The target is a DUF1493 domain-containing protein from Bacteroidota.

Target sequence: MEEIKQIEFSKLRHAYITVKSFIENESADDLGSLKTKIVSDLGLTGDDNYFMLTKFIDKFELEYSDFEYDKHFHSETELYDSSAALYNLLVVSVWLPLKTIELLTLNMVHIPKPAFYQPARQVSDMTFRDLLTWYIEGKYIPEGNVKYAIKLH

Starting binder sequence: PTIEELIEEVEEIKNEGVTEENKLKALVVTNQWLYWNGYDYLLSEVFEVFDPDGPYPTPEEGLQALLDILYDLQAEIEAQ

Folding the sequences together gives this model.
Amino acid sequence: MEEIKQIEFSKLRHAYITVKSFIENESADDLGSLKTKIVSDLGLTGDDNYFMLTKFIDKFELEYSDFEYDKHFHSETELYDSSAALYNLLVVSVWLPLKTIELLTLNMVHIPKPAFYQPARQVSDMTFRDLLTWYIEGKYIPEGNVKYAIKLH
Amino acid sequence: PTIEELIEEVEEIKNEGVTEENKLKALVVTNQWLYWNGYDYLLSEVFEVFDPDGPYPTPEEGLQALLDILYDLQAEIEAQ
Repeated sequence: MEEIKQIEFSKLRHAYITVKSFIENESADDLGSLKTKIVSDLGLTGDDNYFMLTKFIDKFELEYSDFEYDKHFHSETELYDSSAALYNLLVVSVWLPLKTIELLTLNMVHIPKPAFYQPARQVSDMTFRDLLTWYIEGKYIPEGNVKYAIKLH
Repeated sequence: PTIEELIEEVEEIKNEGVTEENKLKALVVTNQWLYWNGYDYLLSEVFEVFDPDGPYPTPEEGLQALLDILYDLQAEIEAQ
């Protein structure tokens, strides 16, 4: 059940600017919204998100005892298993020639997107909002468990 | 509350007086609505209105900039 917590406007503004600057600096990209996803939108996969989160926790001295990395991300090793890499290379090797044929026919022949290997283990990508909540609370809060009501003072 | 109700509330705050206090009230109400309704991509713009080193140093400029953000959002929602 989502907990509604009070937060002062100035505190929320400070936290927002701080965390936004951190993530943009680490990703070299501009954040669009609190819904911006670390992997899907910012492209921080494997070790990139691992090192960013390690820096985030360390820089802001955050508690992480309830944080389960594997729930949110695939590790670098998991993403680049040699079998998965070979499968995806073979898929691209077949798909690219076929897609070129589609382009040469001015799209009269449709070549659908290939089914790349995806790890069977399901994960829930983290968002800017999740990191913002983590910063404000000083500890990891599972996705959607906190919502802020903003007060002036 | 709808985007129209938010705009009416901010306009009412502005009509009560163009003051720093009312600018802050309008910012709080707007941020609350944007945060809760999934329009948080606008929070940077709204926080810029609050920034003392930003482009809107007076309460009049700040309140008008805030309303302009909301009018643009209303138009975006209606175009969907």

Every structure here, and every verdict on whether binding rises, falls or holds, is computed rather than measured.

## Candidate 1

Q: What does N31->V do in the binder's second helix?

A: It is predicted to improve binding greatly. Asparagine rests against target F9, while valine also reaches I150, and binder L24 gains contact with target F9 and L152. A compact side chain probably suits this hydrophobic spot better than the amide. This becomes the working design.

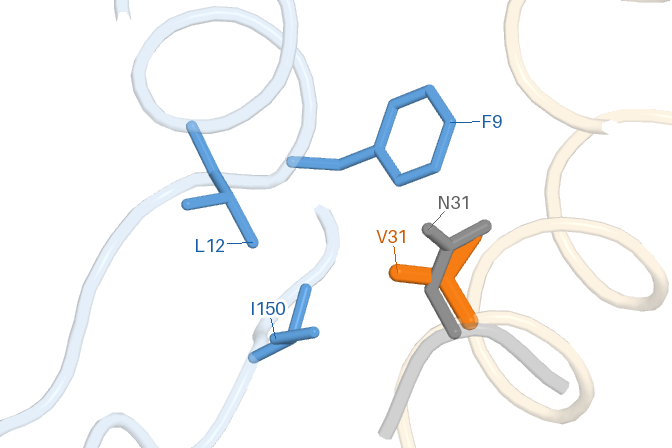
N31->V, with the old side chain gray, the new one orange, and target F9, L12 and I150 blue. Throughout, dashed lines are the polar contacts of just the one model drawn; only those that persist from model to model count as bonds in the text.

## Candidate 2

Q: How does S44->V fare in the binder's third helix?

A: It ranks worse, so serine stays. A hydrogen bond to target Y16 gives way to contact with K20, and binder L24, Y35 and Y41 each lose an interaction. The branched valine may shift how the helix sits.

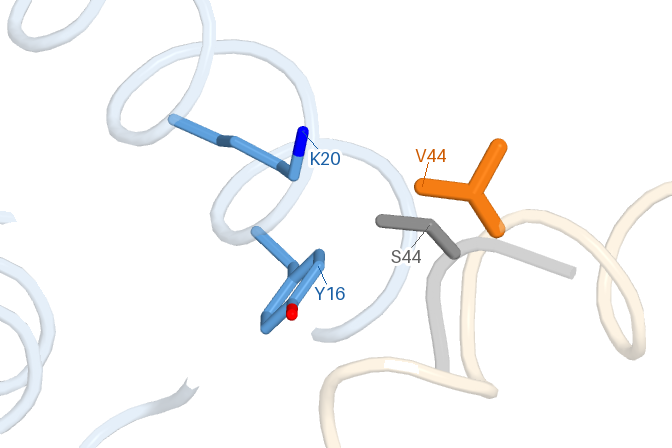
S44->V beside target Y16 and K20.

## Candidate 3

Q: What follows from F47->L, further along that helix?

A: Predicted binding is greatly impaired, and phenylalanine is kept. Leucine still meets target F9, R13 and Y16, but the backbone hydrogen bond to R13 goes, and binder Y35 switches its hydrogen bond from target Y148 to R129. A broad ring probably fills this site better.

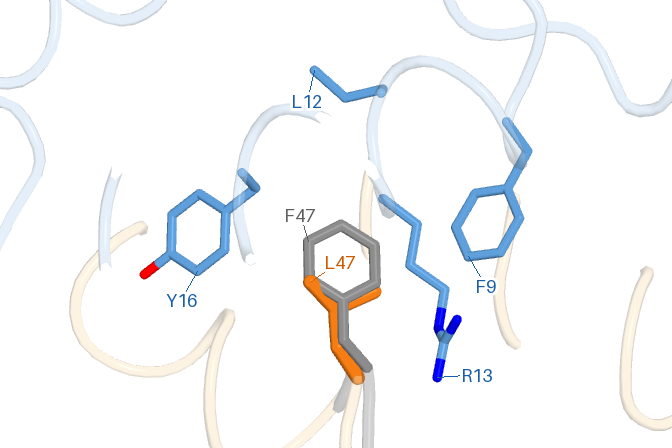
F47->L among target F9, L12, R13 and Y16.

## Candidate 4

Q: What if V28->F puts a ring on the binder's second helix?

A: The candidate ranks far worse and is dropped. Valine fits among target F9, I150 and L152, whereas phenylalanine loses I150, and binder L24 and Q32 lose contacts too. The ring seems too bulky to let its neighbours settle.

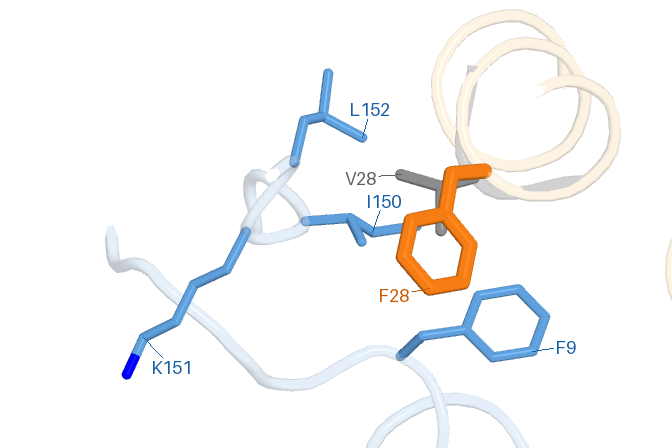
V28->F near target F9, I150, K151 and L152.

## Candidate 5

Q: How does the binder respond to L43->I, an exchange of isomers?

A: The replacement is predicted to impair binding, so leucine remains. Both side chains lie against target Y16, though binder Y35 loses its hydrogen bond to the target's Y148 backbone. The local contacts do not explain the decline.

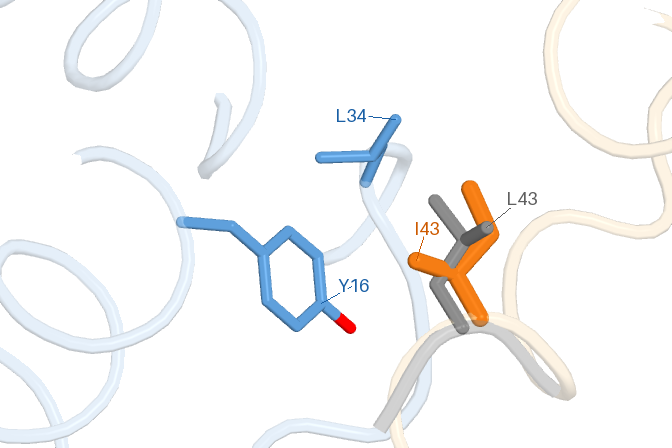
L43->I with target Y16 and L34.

## Candidate 6

Q: What happens with V28->F/V31->Y?

A: The pair ranks far worse, and both valines stay. They contact target F9 and I150, but with the rings installed the binder cannot be placed reliably. Crowding is plausible, although V28->F already does badly alone, leaving the tyrosine's share unknown.

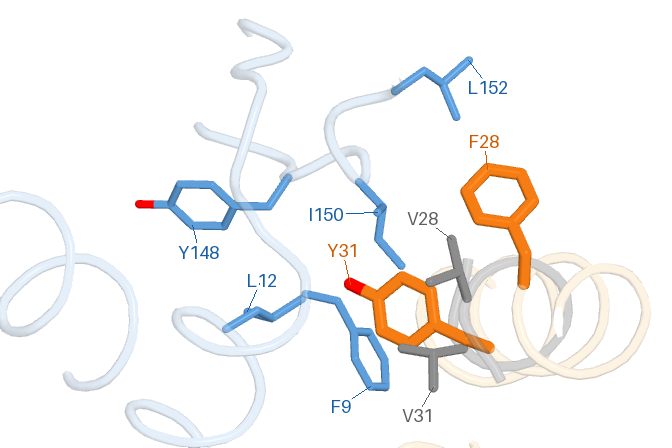
V28->F/V31->Y amid target F9, L12, Y148, I150 and L152.

## Candidate 7

Q: Where does the small, polar replacement V31->S rank?

A: It ranks better and enters the working design. Serine keeps target F9 and gives up I150, while binder V28 gains target K151. Since serine outranks valine and both outrank asparagine, small size may matter more here than hydrophobicity.

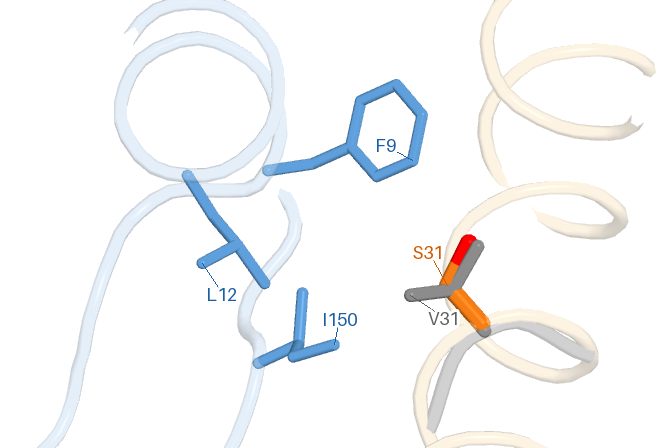
V31->S facing target F9, L12 and I150.

## Candidate 8

Q: What comes of D40->I in the binder's third helix?

A: It is predicted to impair binding severely, so aspartate stays. Aspartate lies against target loop residues S33 and L34 and hydrogen-bonds to the L34 backbone. Isoleucine's side chain cannot form that bond, which may be why no dependable model of the complex emerges.

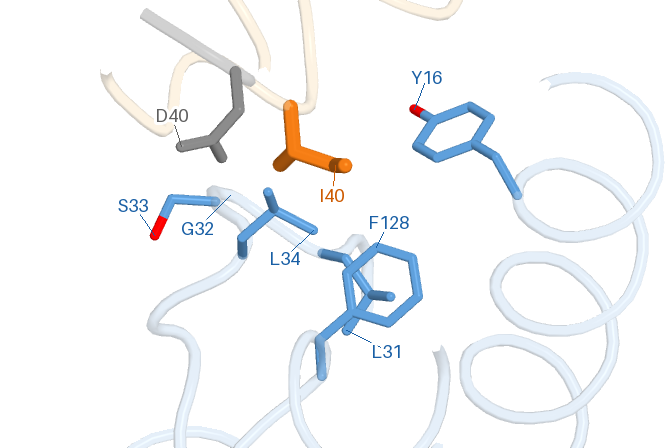
D40->I near target Y16, G32, S33 and L34.

## Candidate 9

Q: How does W36->E/Y41->H compare with the working design?

A: It ranks far worse, and neither replacement is kept. Tryptophan contacts target I4 and K147 and hydrogen-bonds to the Y148 backbone, but glutamate only grazes K147. Tyrosine rests on target S33, while histidine just brushes G32. Binder Q32 gains a bond to the target's Y148 backbone, apparently too little compensation. Neither replacement can be blamed individually.

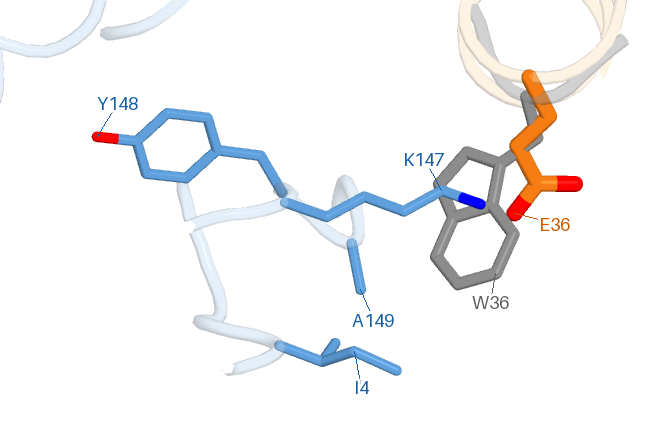
W36->E beside target I4, K147, Y148 and A149.

## Candidate 10

Q: And what about Y35->I/F50->Y?

A: Together they are predicted to improve binding, and both join the working design. Binder position 35 gives up target L34, K147 and Y148 for faint contact with L12 and I150, while position 50 keeps target F9 and R13. The target's Y148 backbone loses its hydrogen bond to binder Y35 and gains one to Q32. Binder S31 and W36 lose target F9 and I4, respectively. These contacts do not readily explain the gain, and either replacement could be responsible.

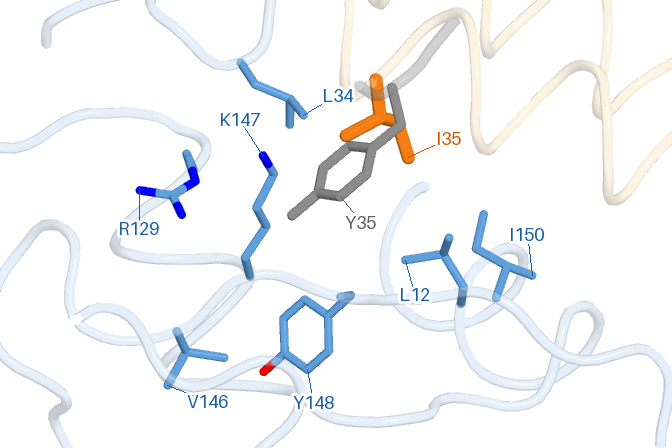
Y35->I among target L12, L34, K147, Y148 and I150.

## Candidate 11

Q: What does F47->D do, placing an acid near target R13?

A: The candidate ranks far worse and is set aside. Phenylalanine covers target F9, L12, R13 and Y16, whereas aspartate leaves the binder's placement uncertain. A possible charge pair seems no substitute for covering this largely nonpolar patch.

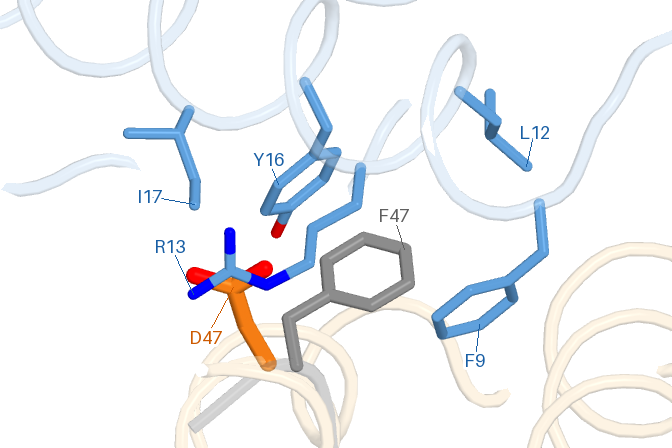
F47->D, overlaid on the earlier design's pose, with target F9, L12, R13 and Y16.

## Candidate 12

Q: What is the effect of K25->H in the binder's second helix?

A: Predicted binding is about the same, and lysine stays. Either side chain leans on target L152, suggesting that the positive charge is dispensable. A salt bridge appears between binder D51 and target R13 without a clear benefit.

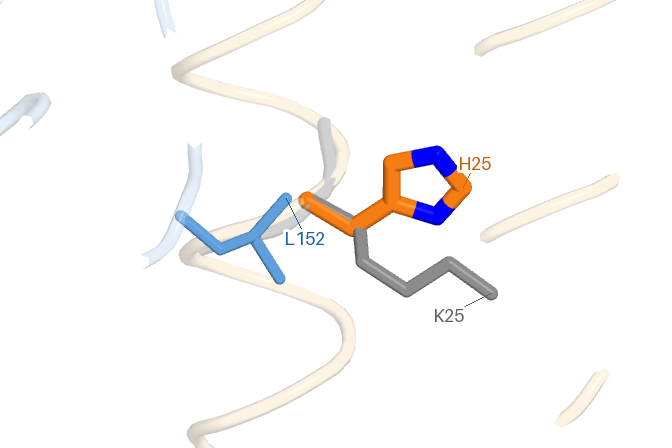
K25->H next to target L152.

## Candidate 13

Q: How does the aromatic replacement D40->F fare?

A: It ranks far worse and is not kept. The ring touches target L34 and K35 but loses S33 and the hydrogen bond to the L34 backbone, and binder Q32 loses packing against target A149 and I150. As with isoleucine, nonpolar contact apparently cannot replace that bond.

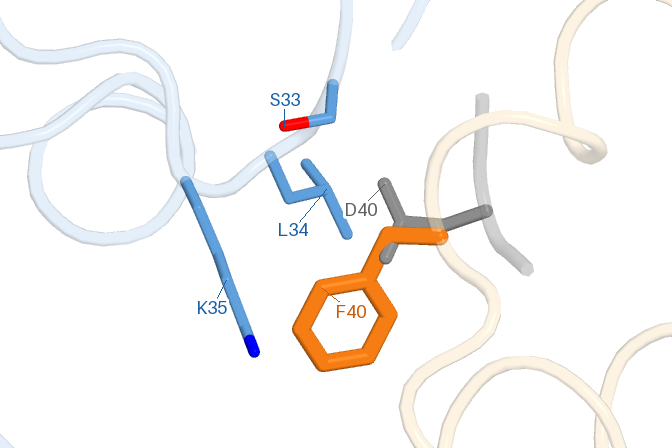
D40->F against target S33, L34 and K35.

## Candidate 14

Q: What happens when L24->F/Y50->W enlarges two binder side chains?

A: The pair is predicted to impair binding greatly and is discarded. Position 24 keeps target F9 but loses L152, while position 50 retains F9 and R13. Binder Q32 loses packing against target A149 and I150, and binder F47 loses target L12. Extra bulk at either position may displace the binder.

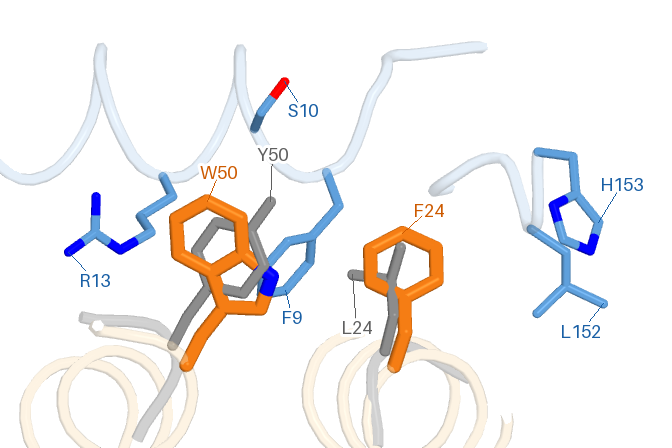
L24->F/Y50->W around target F9, R13 and L152.

## Candidate 15

Q: Where does Y41->L leave the binder?

A: It ranks about level, so tyrosine remains. Leucine preserves contact with target S33 and adds G32, while binder F47 loses target L12. An aromatic ring appears unnecessary beside this loop.

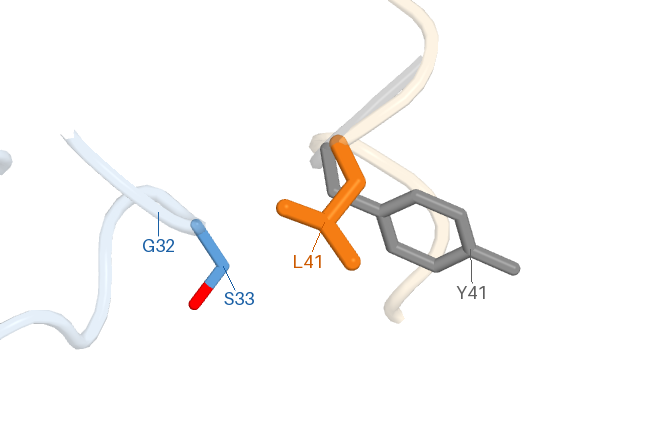
Y41->L alongside target G32 and S33.

## Candidate 16

Q: What does S44->N do?

A: Predicted binding is essentially unchanged, and serine is retained. By now serine only skims target Y16 and K20, as does asparagine. Binder Y41 loses target S33, and binder F47 loses target L12, at no evident cost. Polar residues may suit this spot better than valine, though valine was tried in an earlier design.

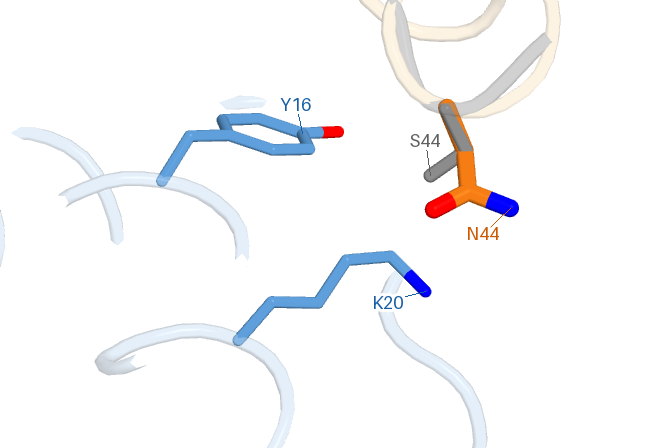
S44->N near target Y16 and K20.

## Candidate 17

Q: How does S31->L/F47->W turn out?

A: It ranks far worse, and neither is carried forward. Leucine contacts target F9 more fully than serine, but binder L24, L27 and V28 all lose that residue. Tryptophan keeps target F9, R13 and Y16 while losing L12 and the backbone bond to R13. Binder D40 gains a hydrogen bond to target Y16, yet one or both larger residues may wedge the second helix away.

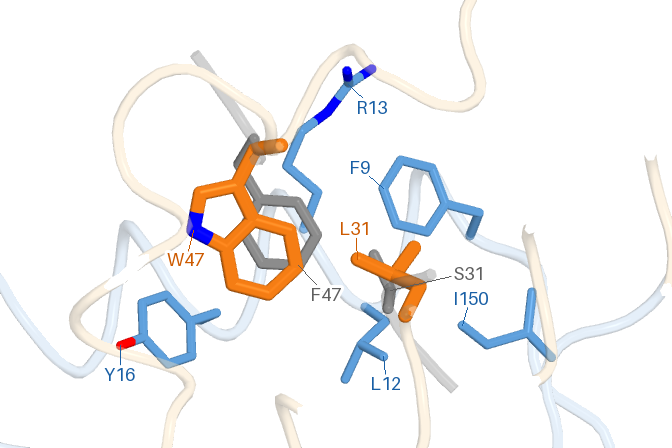
S31->L/F47->W with target F9, L12, R13, Y16 and I150.

## Candidate 18

Q: What if F47->Y adds a hydroxyl to the binder's ring?

A: The ranking holds about steady, and phenylalanine stays. Tyrosine loses target L12 but keeps F9, R13, Y16 and the backbone hydrogen bond to R13. The shared ring shape probably preserves the fit.

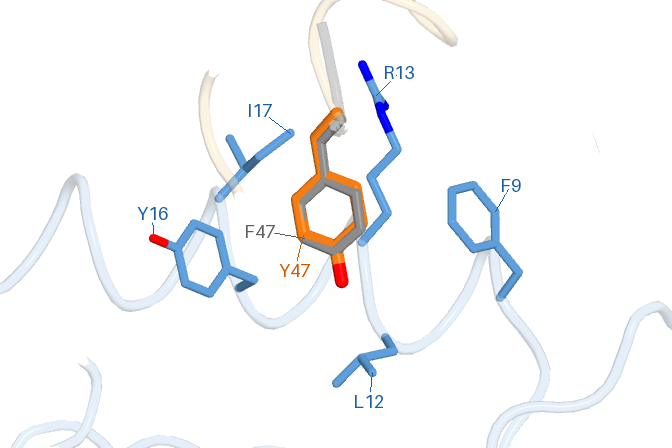
F47->Y amid target F9, L12, R13 and Y16.

## Candidate 19

Q: How does F47->L fare now that the binder carries S31, I35 and Y50?

A: It ranks worse, a milder drop than before, and is not adopted. Leucine loses target L12 while keeping F9, R13 and Y16. This time the backbone bond to R13 survives, which may soften the loss of the ring.

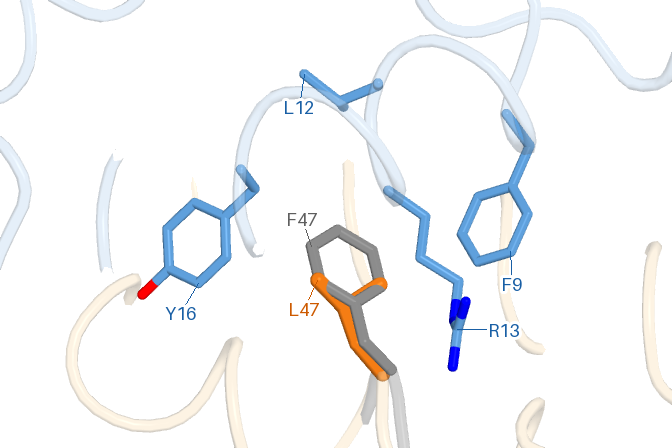
F47->L beside target F9, L12, R13 and Y16.

## What this target wants

The best design overall is candidate 10, which carries N31->S/Y35->I/F50->Y and ranks far better than the start.

Final binder sequence: PTIEELIEEVEEIKNEGVTEENKLKALVVTSQWLIWNGYDYLLSEVFEVYDPDGPYPTPEEGLQALLDILYDLQAEIEAQ

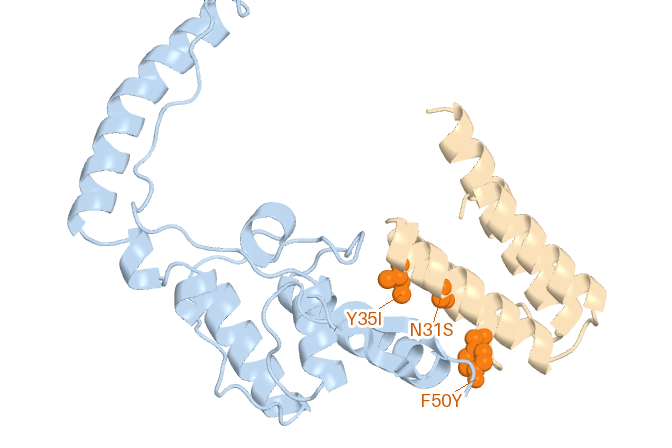
The final complex, with the target pale blue, the binder pale orange and side chains that differ from the start as orange spheres.

The predictions favor a binder that surrounds target F9 with its own L24, L27, V28, F47 and Y50. Binder position 47, which also meets target R13 and Y16, does best with phenylalanine or tyrosine. Position 28 favors compact valine, position 31 a small residue such as serine, and position 43 leucine over isoleucine. Binder I35 and Y50 are supported only as a pair.

The modelled interface also relies on hydrogen bonds to the target's backbone: binder D40 to target L34, binder Q32 to target Y148 and I150, and binder W36 to target Y148. Binder positions 25, 41 and 44 are more forgiving, accepting histidine, leucine and asparagine, respectively.

The predictions argue against a hydrophobic residue at binder position 40, a bulky ring at 28, valine at 44, and leucine or aspartate at 47. Every paired enlargement around target F9 also ranks far worse, suggesting that a close fit there matters more than added bulk.